The target was a DUF3830 family protein from Jiangella.

Target sequence: MTQKRIRLESGGVAAEALLLEENAPKATAALWEMLAEPIERKLISAKWSGDVGVLHPGEGPLRDVAELENPVTSIYPGAVVMRPRGSEILIGYGVGEYRWAVGVDYTTRLAKIVTNRTEFLSVVARTADQGPSTITVGRV

Starting minibinder sequence: SSLNEALKEHLLELIEMAKEKIEEKRKEGNPDVDEFIKKAISQIIYKIENFGDFDEEEKKYFYKKLLELQ

Co-folded model of the target and the binder:
Amino acid sequence: MTQKRIRLESGGVAAEALLLEENAPKATAALWEMLAEPIERKLISAKWSGDVGVLHPGEGPLRDVAELENPVTSIYPGAVVMRPRGSEILIGYGVGEYRWAVGVDYTTRLAKIVTNRTEFLSVVARTADQGPSTITVGRV
Amino acid sequence: SSLNEALKEHLLELIEMAKEKIEEKRKEGNPDVDEFIKKAISQIIYKIENFGDFDEEEKKYFYKKLLELQ
């Protein structure tokens, strides 16, 4: 069975991320279901977490996934991680850690970027200096 | 482009997490509580301003909630 991939597109640059279905089965299944239609969201920098871009997925099946799967605090280049209930999805464009004012916490690592990584992460990095952008997420 | 209910719920959760941490710090007599409050408010405001397409009334609602942290 071919592993599922999602398409991430921002600033005219697209990448594919591999869903980590064995490691995060509930989160990846819910994200896949949500993406039956592509979504378009604002992408912002989470400067206090390091080299990390963030989107809020919104309403949908991810809100039912309260459990942490494949838990990590560190965020590395190309990592895609998610807060419980899909309240935030974070993309590492460098080294980061899930952290804000209240401290460090865990996220579910549910995907990793496997194509066009350097170019796409450069686009995510622009949010740190140029402000919010737009990201489209869909099924491959 | 309305992500409003899910995002509103998320922002309220962040505010509640901050409230809980403030109470903990005050109970302990922690001297950094005022700096913590400033930091938490700043980070939540950034998300209010940049994540959602909140109108002015919705922003006022959140700013009022943030004032309750002080």
């Amino acid at each position: 069975m071919t592993q599922k991939r999602i398409r991430l597109e921002s600033g005219g640059v697209a990448a594919e991320a591999l869903l980590l279905e064995e490691n995060a089965p509930k989160a990846t299944a819910a994200l896949w279901e949500m993406l039956a239609e592509p979504i378009e969201r604002k992408l912002i920098s989470a400067k206090w977490s390091g080299d990390v871009g963030v989107l809020h997925p919104g309403e949908g099946p991810l809100r039912d996934v309260a459990e942490l799967e494949n838990p990590v605090t560190s965020i590395y280049p190309g990592a895609v991680v998610m807060r419980p209930r899909g309240s935030e999805i974070l993309i590492g464009y460098g080294v980061g850690e899930y952290r804000w004012a209240v401290g460090v916490d865990y996220t579910t690592r549910l995907a990793k970027i496997v194509t066009n990584r350097t170019e796409f992460l450069s686009v995510v990095a622009r949010t740190a200096d140029q402000g919010p952008s737009t990201i489209t997420v869909g099924r491959v | 482009s309305s992500l409003n209910e899910a995002l509103k719920e998320h922002l309220l959760e962040l505010i509640e997490m901050a409230k809980e941490k403030i109470e903990e710090k005050r109970k302990e007599g922690n001297p950094d509580v005022d700096e913590f409050i400033k930091k938490a408010i700043s980070q939540i405001i950034y998300k209010i301003e940049n994540f959602g397409d909140f109108d002015e009334e919705e922003k006022k609602y959140f700013y009022k909630k943030l004032l309750e942290l002080q």

All structures and binding changes described here were computed from models of the interface, and none was measured.

In step 1, L3D+F36L was predicted to bind better than the starting design. Binder Leu3, in helix 1, had rested against target Arg41 and His56, whereas aspartate found no lasting partner. In helix 2, Phe36 had covered target Ala101 and Val102, and the smaller leucine reached only Ala101. These contacts did not explain the gain. Both substitutions were carried forward.

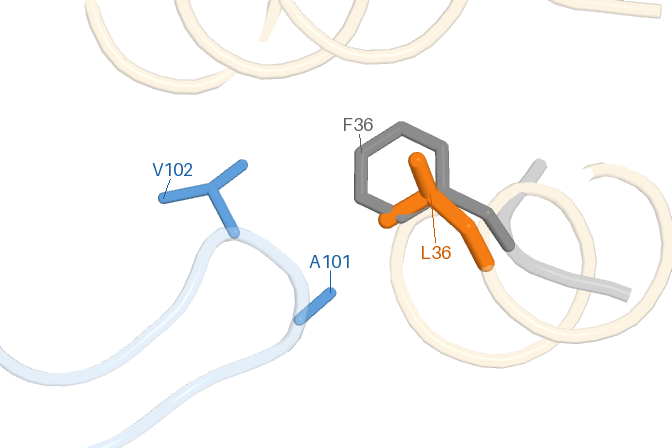
F36L beside target Ala101 and Val102, with the old side chain in gray, the new one in orange and target residues in blue. In every panel, a dashed line is a polar contact in that particular model; the text follows the consensus of the predictions, so the two can differ.

In the A40E+F51L variant of step 2, the predicted interaction was greatly weakened. Binder Ala40, in helix 2, had only grazed target Ala101. Glutamate pressed against target Trp100 and Ala101 and hydrogen-bonded to the Ala101 backbone, while binder Gln43 lost its own bond there, suggesting that the larger residue displaced a useful neighbor. In the binder's loop, Leu51 kept target Ile44 and Leu55 but lost the phenylalanine's contacts with Val54 and His56. The pair was dropped.

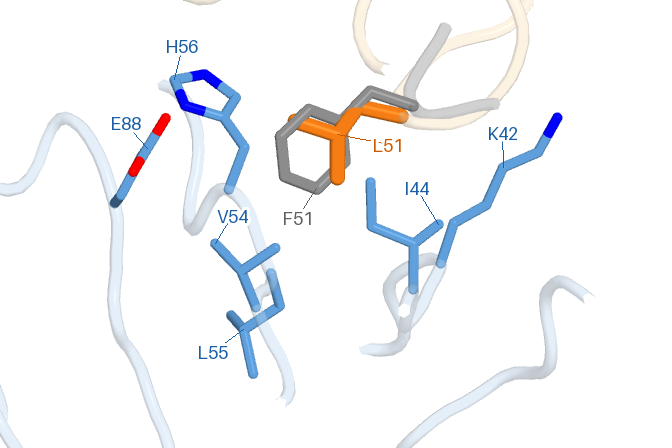
F51L among target Ile44, Val54, Leu55 and His56.

Step 3 altered the binder by L7Y+N50M. Its modeled grip was thereby loosened sharply, and neither substitution was kept. In helix 1, Tyr7 still touched target His56 but lacked the backbone hydrogen bond that Leu7 had made. In helix 2, Met50 added target Ile44 to the asparagine's contact with Pro132. Hydrogen bonds from binder His10 to target Glu88 and from binder Gly52 to target Lys42 also disappeared, so the added bulk may have shifted the binder.

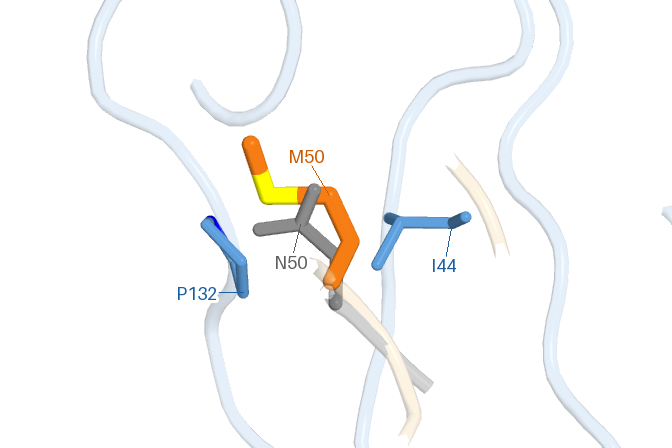
N50M next to target Ile44 and Pro132.

Computationally, the binder carrying L14R+A18D in step 4 bound far less favorably than the best design so far and was discarded. In helix 1, Leu14 had lain against target Trp100, and Ala18 had brushed target Val102. The variant could not be placed reliably on the target, so its contacts were unknown. Two new charges facing a nonpolar patch were a plausible cause, since burying a charge strips it of water.

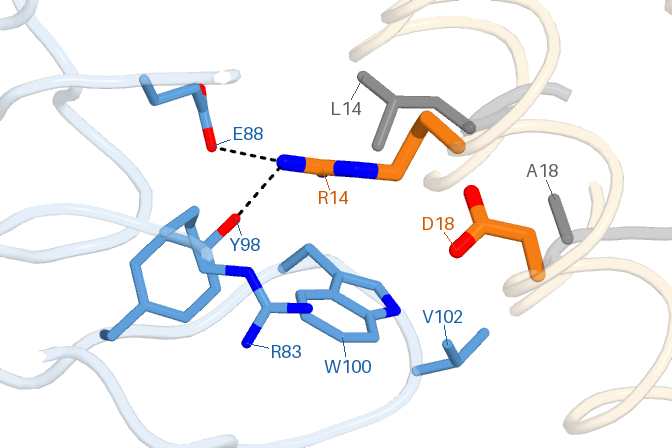
L14R+A18D with target Arg83, Glu88, Tyr98, Trp100 and Val102.

Modeling suggested that, upon L7N+L14M in step 5, the binder roughly retained its affinity. Binder Asn7 hydrogen-bonded to target His56, and Met14, hydrophobic like leucine, stayed on target Trp100. Binder His10 and Gly52 lost their hydrogen bonds, perhaps offset by new links from binder Glu13 to target Arg85 and binder Lys47 to target His56. The best design so far was unchanged.

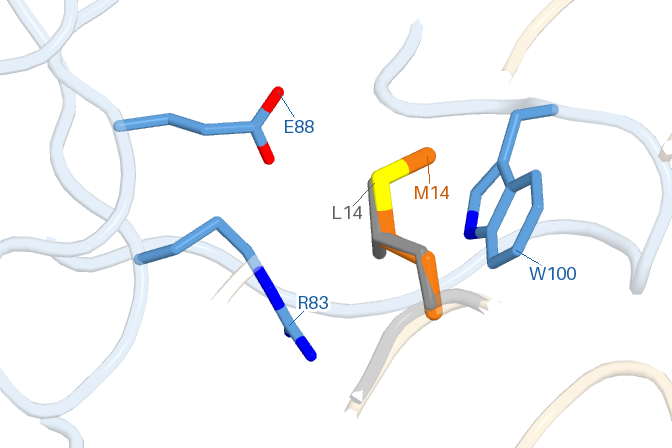
L14M near target Arg83, Glu88 and Trp100.

Versus the best design so far, M17E+K47L in step 6 was predicted to bind about equally well and was not adopted. In helix 1, Glu17 kept the methionine's contact with target Trp100 and added Val102 and a salt bridge to Arg83, though it sat near the target's negatively charged Asp105. In helix 2, Leu47 exchanged the lysine's salt bridge with target Glu88 for nonpolar contact with Trp48. Gains and losses may have canceled.

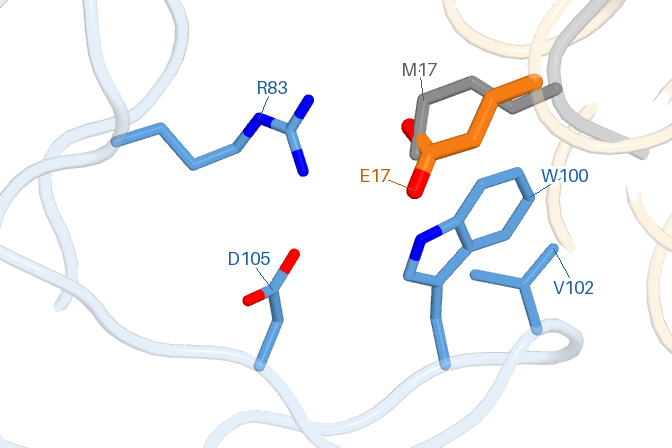
M17E with target Arg83, Trp100, Val102 and Asp105.

In the E9Q+Q43M variant of step 7, the computed interaction was much weaker, and the pair was dropped. Neutralizing binder Glu9 in helix 1 removed salt bridges to target Arg63 and Arg85. In helix 2, Met43 still met target Trp48 and Trp100 but had no amide to bond with the Ala101 backbone. Either polar loss could have been responsible.

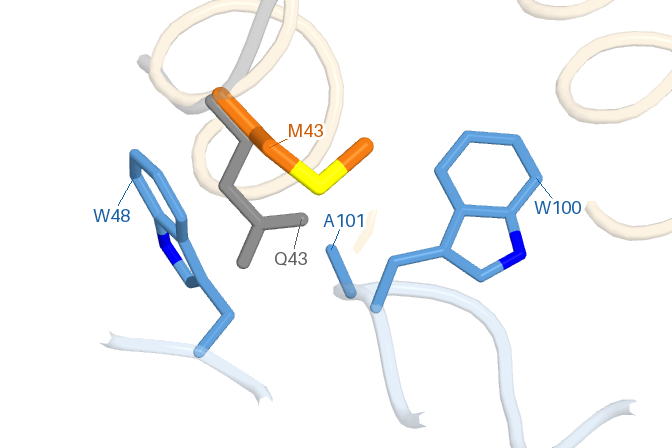
Q43M beside target Trp48, Trp100 and Ala101.

Step 8 altered the binder by M17E+F51L. Its predicted grip was thereby tightened, and both substitutions were carried forward. Binder Glu17 touched target Val102 as well as Trp100, despite the nearby Asp105. Leu51 gave up target His56 but held the hydrophobic group of Ile44, Val54 and Leu55. Binder Glu13 gained a salt bridge to target Arg85, and binder Lys47 a hydrogen bond to target Tyr98. Neither substitution could be credited alone, but the result pointed to A40E as the likelier problem in step 2.

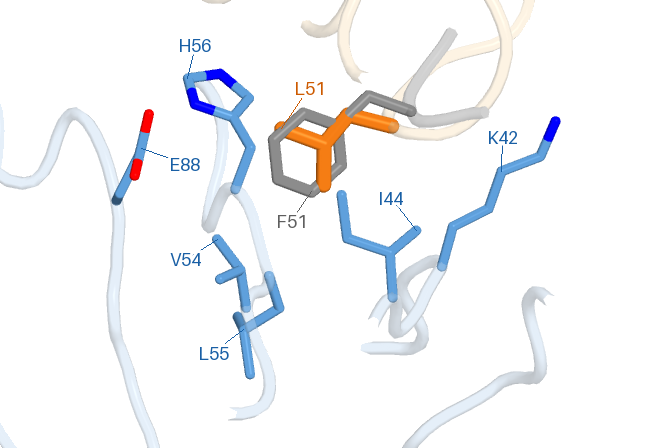
F51L facing target Ile44, Val54, Leu55 and His56.

Computationally, the binder carrying L7N+Q43V in step 9 bound far less favorably than the best design so far and was set aside. Short, branched Val43 reached only target Trp48, losing Trp100 and the bond to Ala101. Binder Asn7 scarcely met target His56, and binder Ala6 came away from target Gly58 and Glu59. Because L7N had been tolerated in step 5, losing Gln43 seemed the more probable cause.

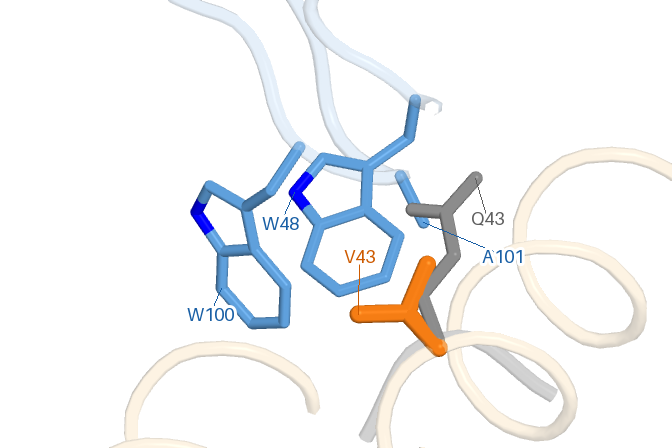
Q43V with target Trp48, Trp100 and Ala101.

Modeling suggested that, upon L7A+L51W in step 10, the binder lost much of its affinity, so neither was kept. Binder Ala7 preserved the leucine's interactions with target His56. Trp51 spread beyond the hydrophobic group to target His56 and Glu88, but the hydrogen bonds from binder Gly52 to target Lys42 and binder Lys47 to target Tyr98 were lost. The large indole may have pushed the loop out of position.

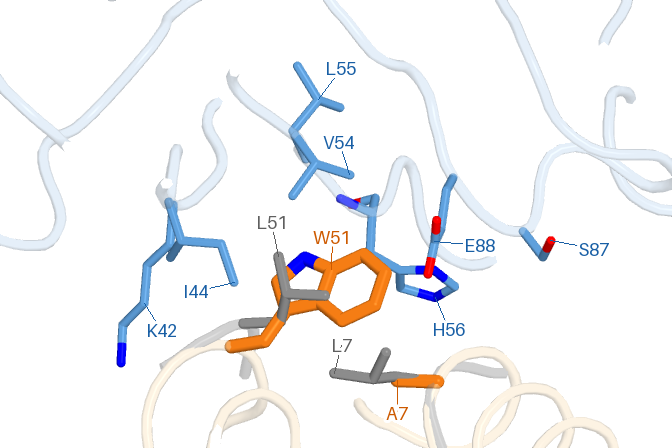
L7A+L51W with target Lys42, Ile44, Val54, Leu55, His56 and Glu88.

Versus the best design so far, L7K+K21R in step 11 was predicted to bind worse and was dropped. Arg21, in helix 1, kept the lysine's contact with target Val102 and added a salt bridge to Asp105. Binder Lys7, however, lost the backbone hydrogen bond to target His56, and binder Glu9 lost its pairing with target Arg85. The new bridge apparently did not make up the difference.

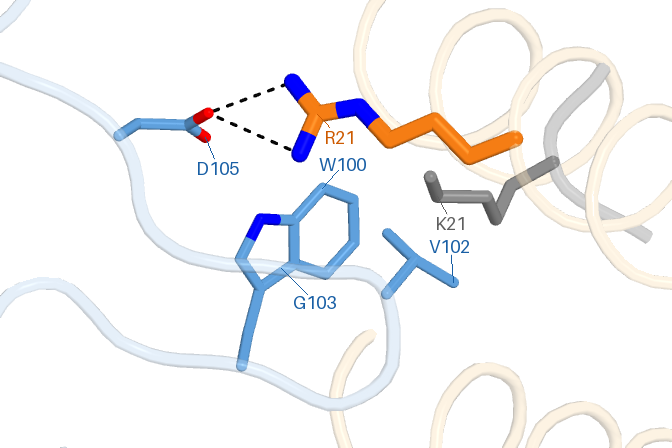
K21R near target Trp100, Val102 and Asp105.

In the E5V+E17Q variant of step 12, the modeled interaction was essentially preserved. Binder position 5, in helix 1, lay at the fringe of the interface near target Glu59 with either side chain. Neutral Gln17 removed the like-charge pairing with target Asp105 but only skimmed Trp100 and Val102, possibly an even trade. The step 8 design remained the best design so far.

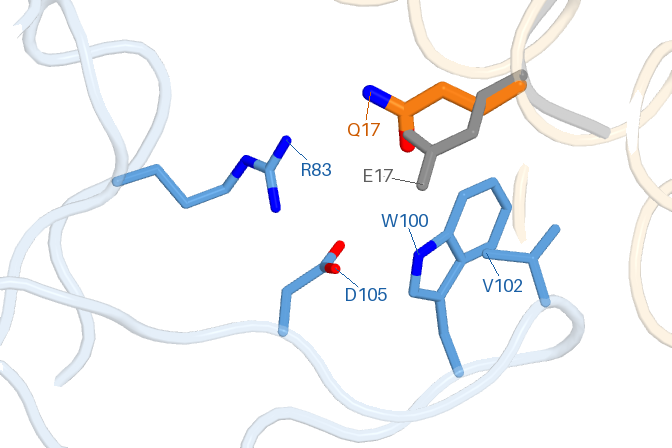
E17Q with target Arg83, Trp100, Val102 and Asp105.

Step 13 altered the binder by E13Q+N50M. Its expected grip was thereby loosened, and the pair was not kept. Without its charge, helix 1 position 13 lost the salt bridge to target Arg85. Binder Met50 again reached target Ile44, but neighboring Leu51 withdrew from target Val54 and Leu55. Both variants containing Met50 had thus fared poorly, although neither isolated it.

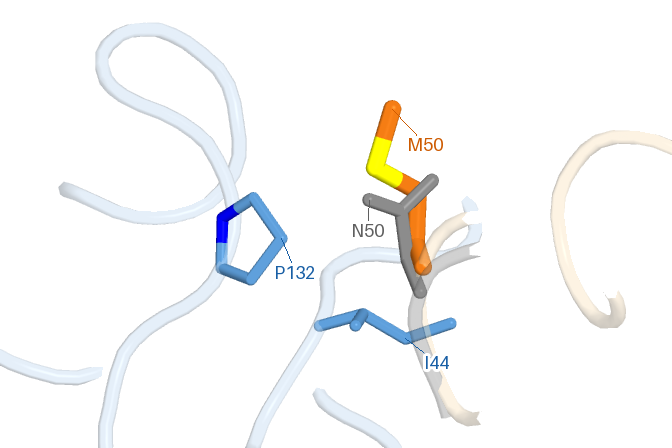
N50M beside target Ile44 and Pro132.

Computationally, the binder carrying A40L+L51F in step 14 bound much less favorably than the best design so far and was discarded. Binder Leu40 reached target Trp100, which alanine had not, and the restored Phe51 regained target His56. Binder Lys47 lost its bond to target Tyr98. Taken with step 2, this suggested little room at position 40, although undoing F51L may also have contributed.

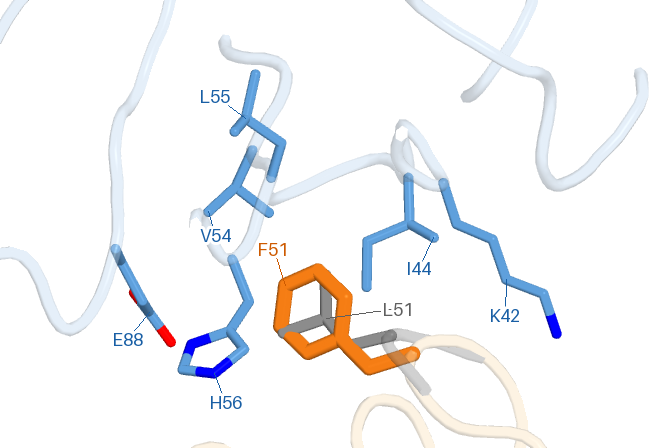
L51F among target Ile44, Val54, Leu55 and His56.

Modeling suggested that, upon Q43E+L51M in step 15, the binder lost affinity, and the pair was dropped. Binder Glu43 kept the glutamine's contacts, including the bond to target Ala101, but placed a charge against the target's Trp48 and Trp100. Met51 extended to target His56 and Glu88, while binder Lys47 again lost target Tyr98. Partial burial of the charge or crowding near the loop could have explained the decline.

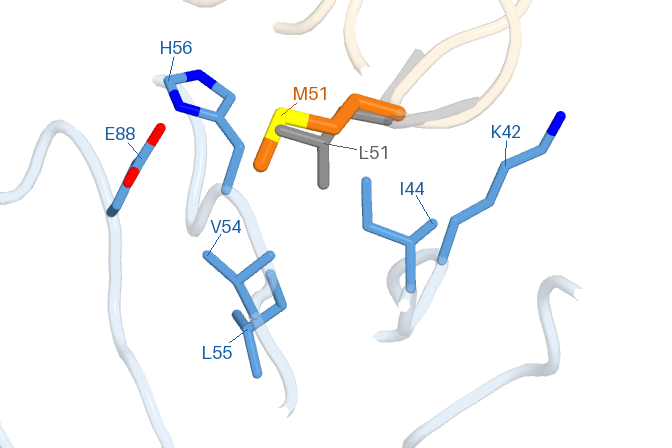
L51M with target Ile44, Val54, Leu55, His56 and Glu88.

Versus the best design so far, E17D+Q43I in step 16 was predicted to bind far worse and was set aside. Binder Asp17, one carbon shorter than glutamate, hardly reached target Trp100 and Val102. Ile43 lay against target Trp48, Trp100 and Ala101 but could not supply the hydrogen bond. As with methionine and valine, a nonpolar residue here accompanied a large loss, suggesting that this bond mattered.

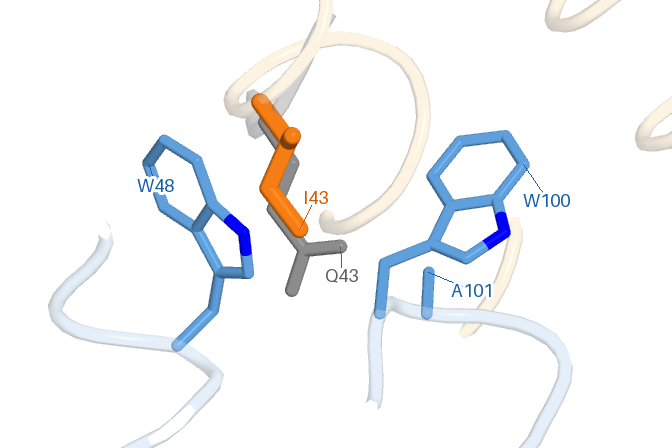
Q43I next to target Trp48, Trp100 and Ala101.

In the A6V+I48V variant of step 17, the predicted interaction was strengthened, and both substitutions were carried forward. In helix 1, Val6 kept the alanine's contacts with target Gly58, Glu59 and Arg63 and added His56. Its backbone bond to Glu59 was lost, but binder Asp3 now bonded to that residue's backbone and touched Gly58. Binder position 48, in helix 2, had no persistent target contact before or after. A closer fit of helix 1 was a plausible reason, though an indirect effect of I48V could not be excluded.

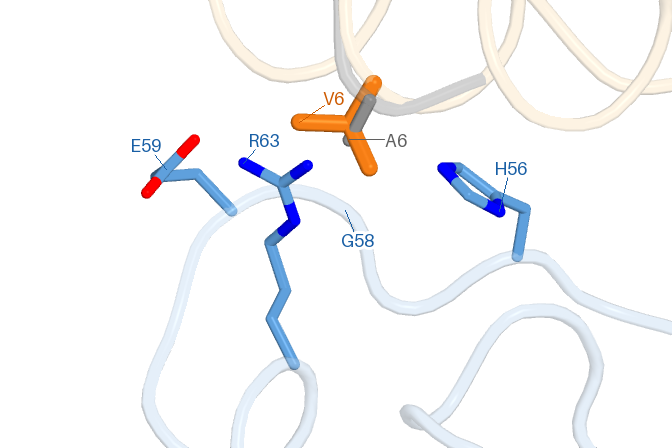
A6V with target His56, Gly58, Glu59 and Arg63.

Step 18 altered the binder by L7Y+K39F. Its modeled grip was thereby greatly loosened, and neither was kept. Binder Tyr7 bonded to the backbone of target His56 and extended to Gly58, while Phe39, in helix 2, added target Trp48 to the lysine's contact with Ala101. Meanwhile, binder His10, Leu36 and Lys47 lost target Arg83, Ala101 and Tyr98, respectively. The rings may have gained their contacts at the expense of the surrounding fit.

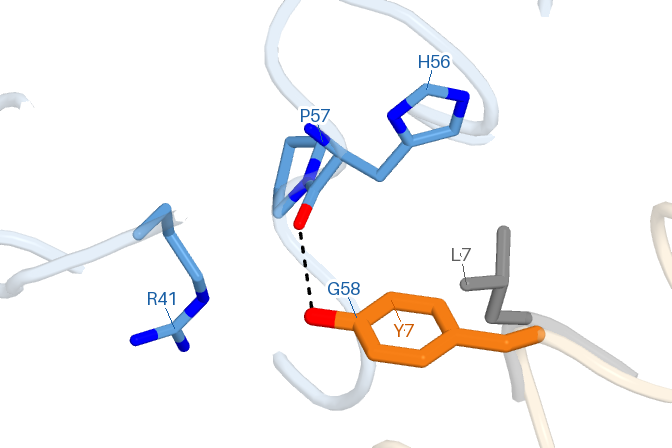
L7Y near target Arg41, His56, Pro57 and Gly58.

Computationally, the binder carrying K39M+K47A in step 19 bound far less favorably than the best design so far and was dropped. Binder Met39 touched target Ala101 as lysine had. Ala47 lost both the salt bridge to target Glu88 and the hydrogen bond to Tyr98. Unlike the leucine of step 6, it offered almost no nonpolar contact in return, which probably accounted for much of the loss.

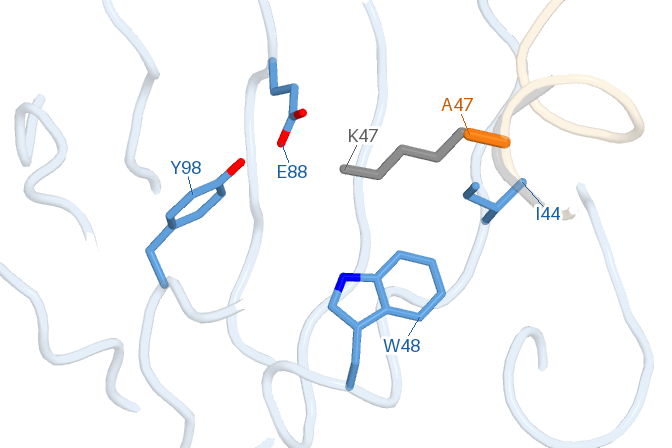
K47A with target Ile44, Trp48, Glu88 and Tyr98.

The best design overall came from step 17 and carried L3D+A6V+M17E+F36L+I48V+F51L. It was predicted to bind far better than the starting design, with a confidently modeled interface.

Final sequence: SSDNEVLKEHLLELIEEAKEKIEEKRKEGNPDVDELIKKAISQIIYKVENLGDFDEEEKKYFYKKLLELQ

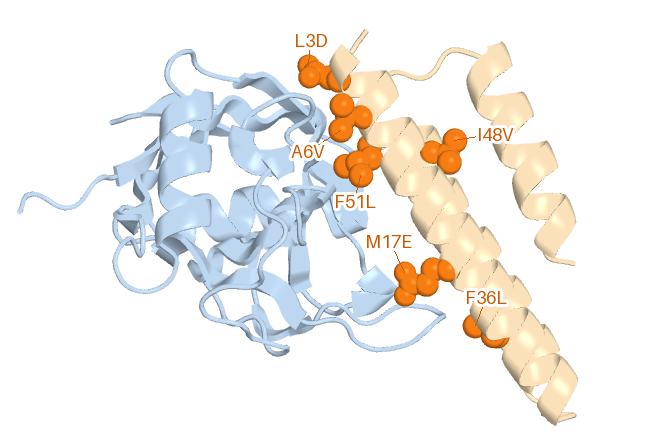
The final complex, with the target in pale blue, the binder in pale orange and the side chains that differ from the start as orange spheres.

Substitutions were always paired, so preferences at single positions remained inferences. Around target Trp48, Trp100 and Ala101, the predictions favored a binder with a neutral, hydrogen-bonding glutamine at 43, a small alanine at 40 and a hydrophobic leucine or methionine at 14. They favored medium aliphatic side chains elsewhere: binder Val6 and Leu7 against target His56, and binder Leu51 on target Ile44, Val54 and Leu55. The preferred polar arrangement had binder Glu9 and Glu13 facing target Arg63 and Arg85, binder His10 and Lys47 at target Glu88, and binder Gly52 and Asp53 at target Lys42, although leucine was tolerated at 47 in one pairing. The predictions disfavored binders with nonpolar or charged residues at 43, larger residues at 40, charges at 14 and 18, alanine at 47, or the extra bulk of Tyr7, Met50 or Trp51, even where that bulk touched more of the target.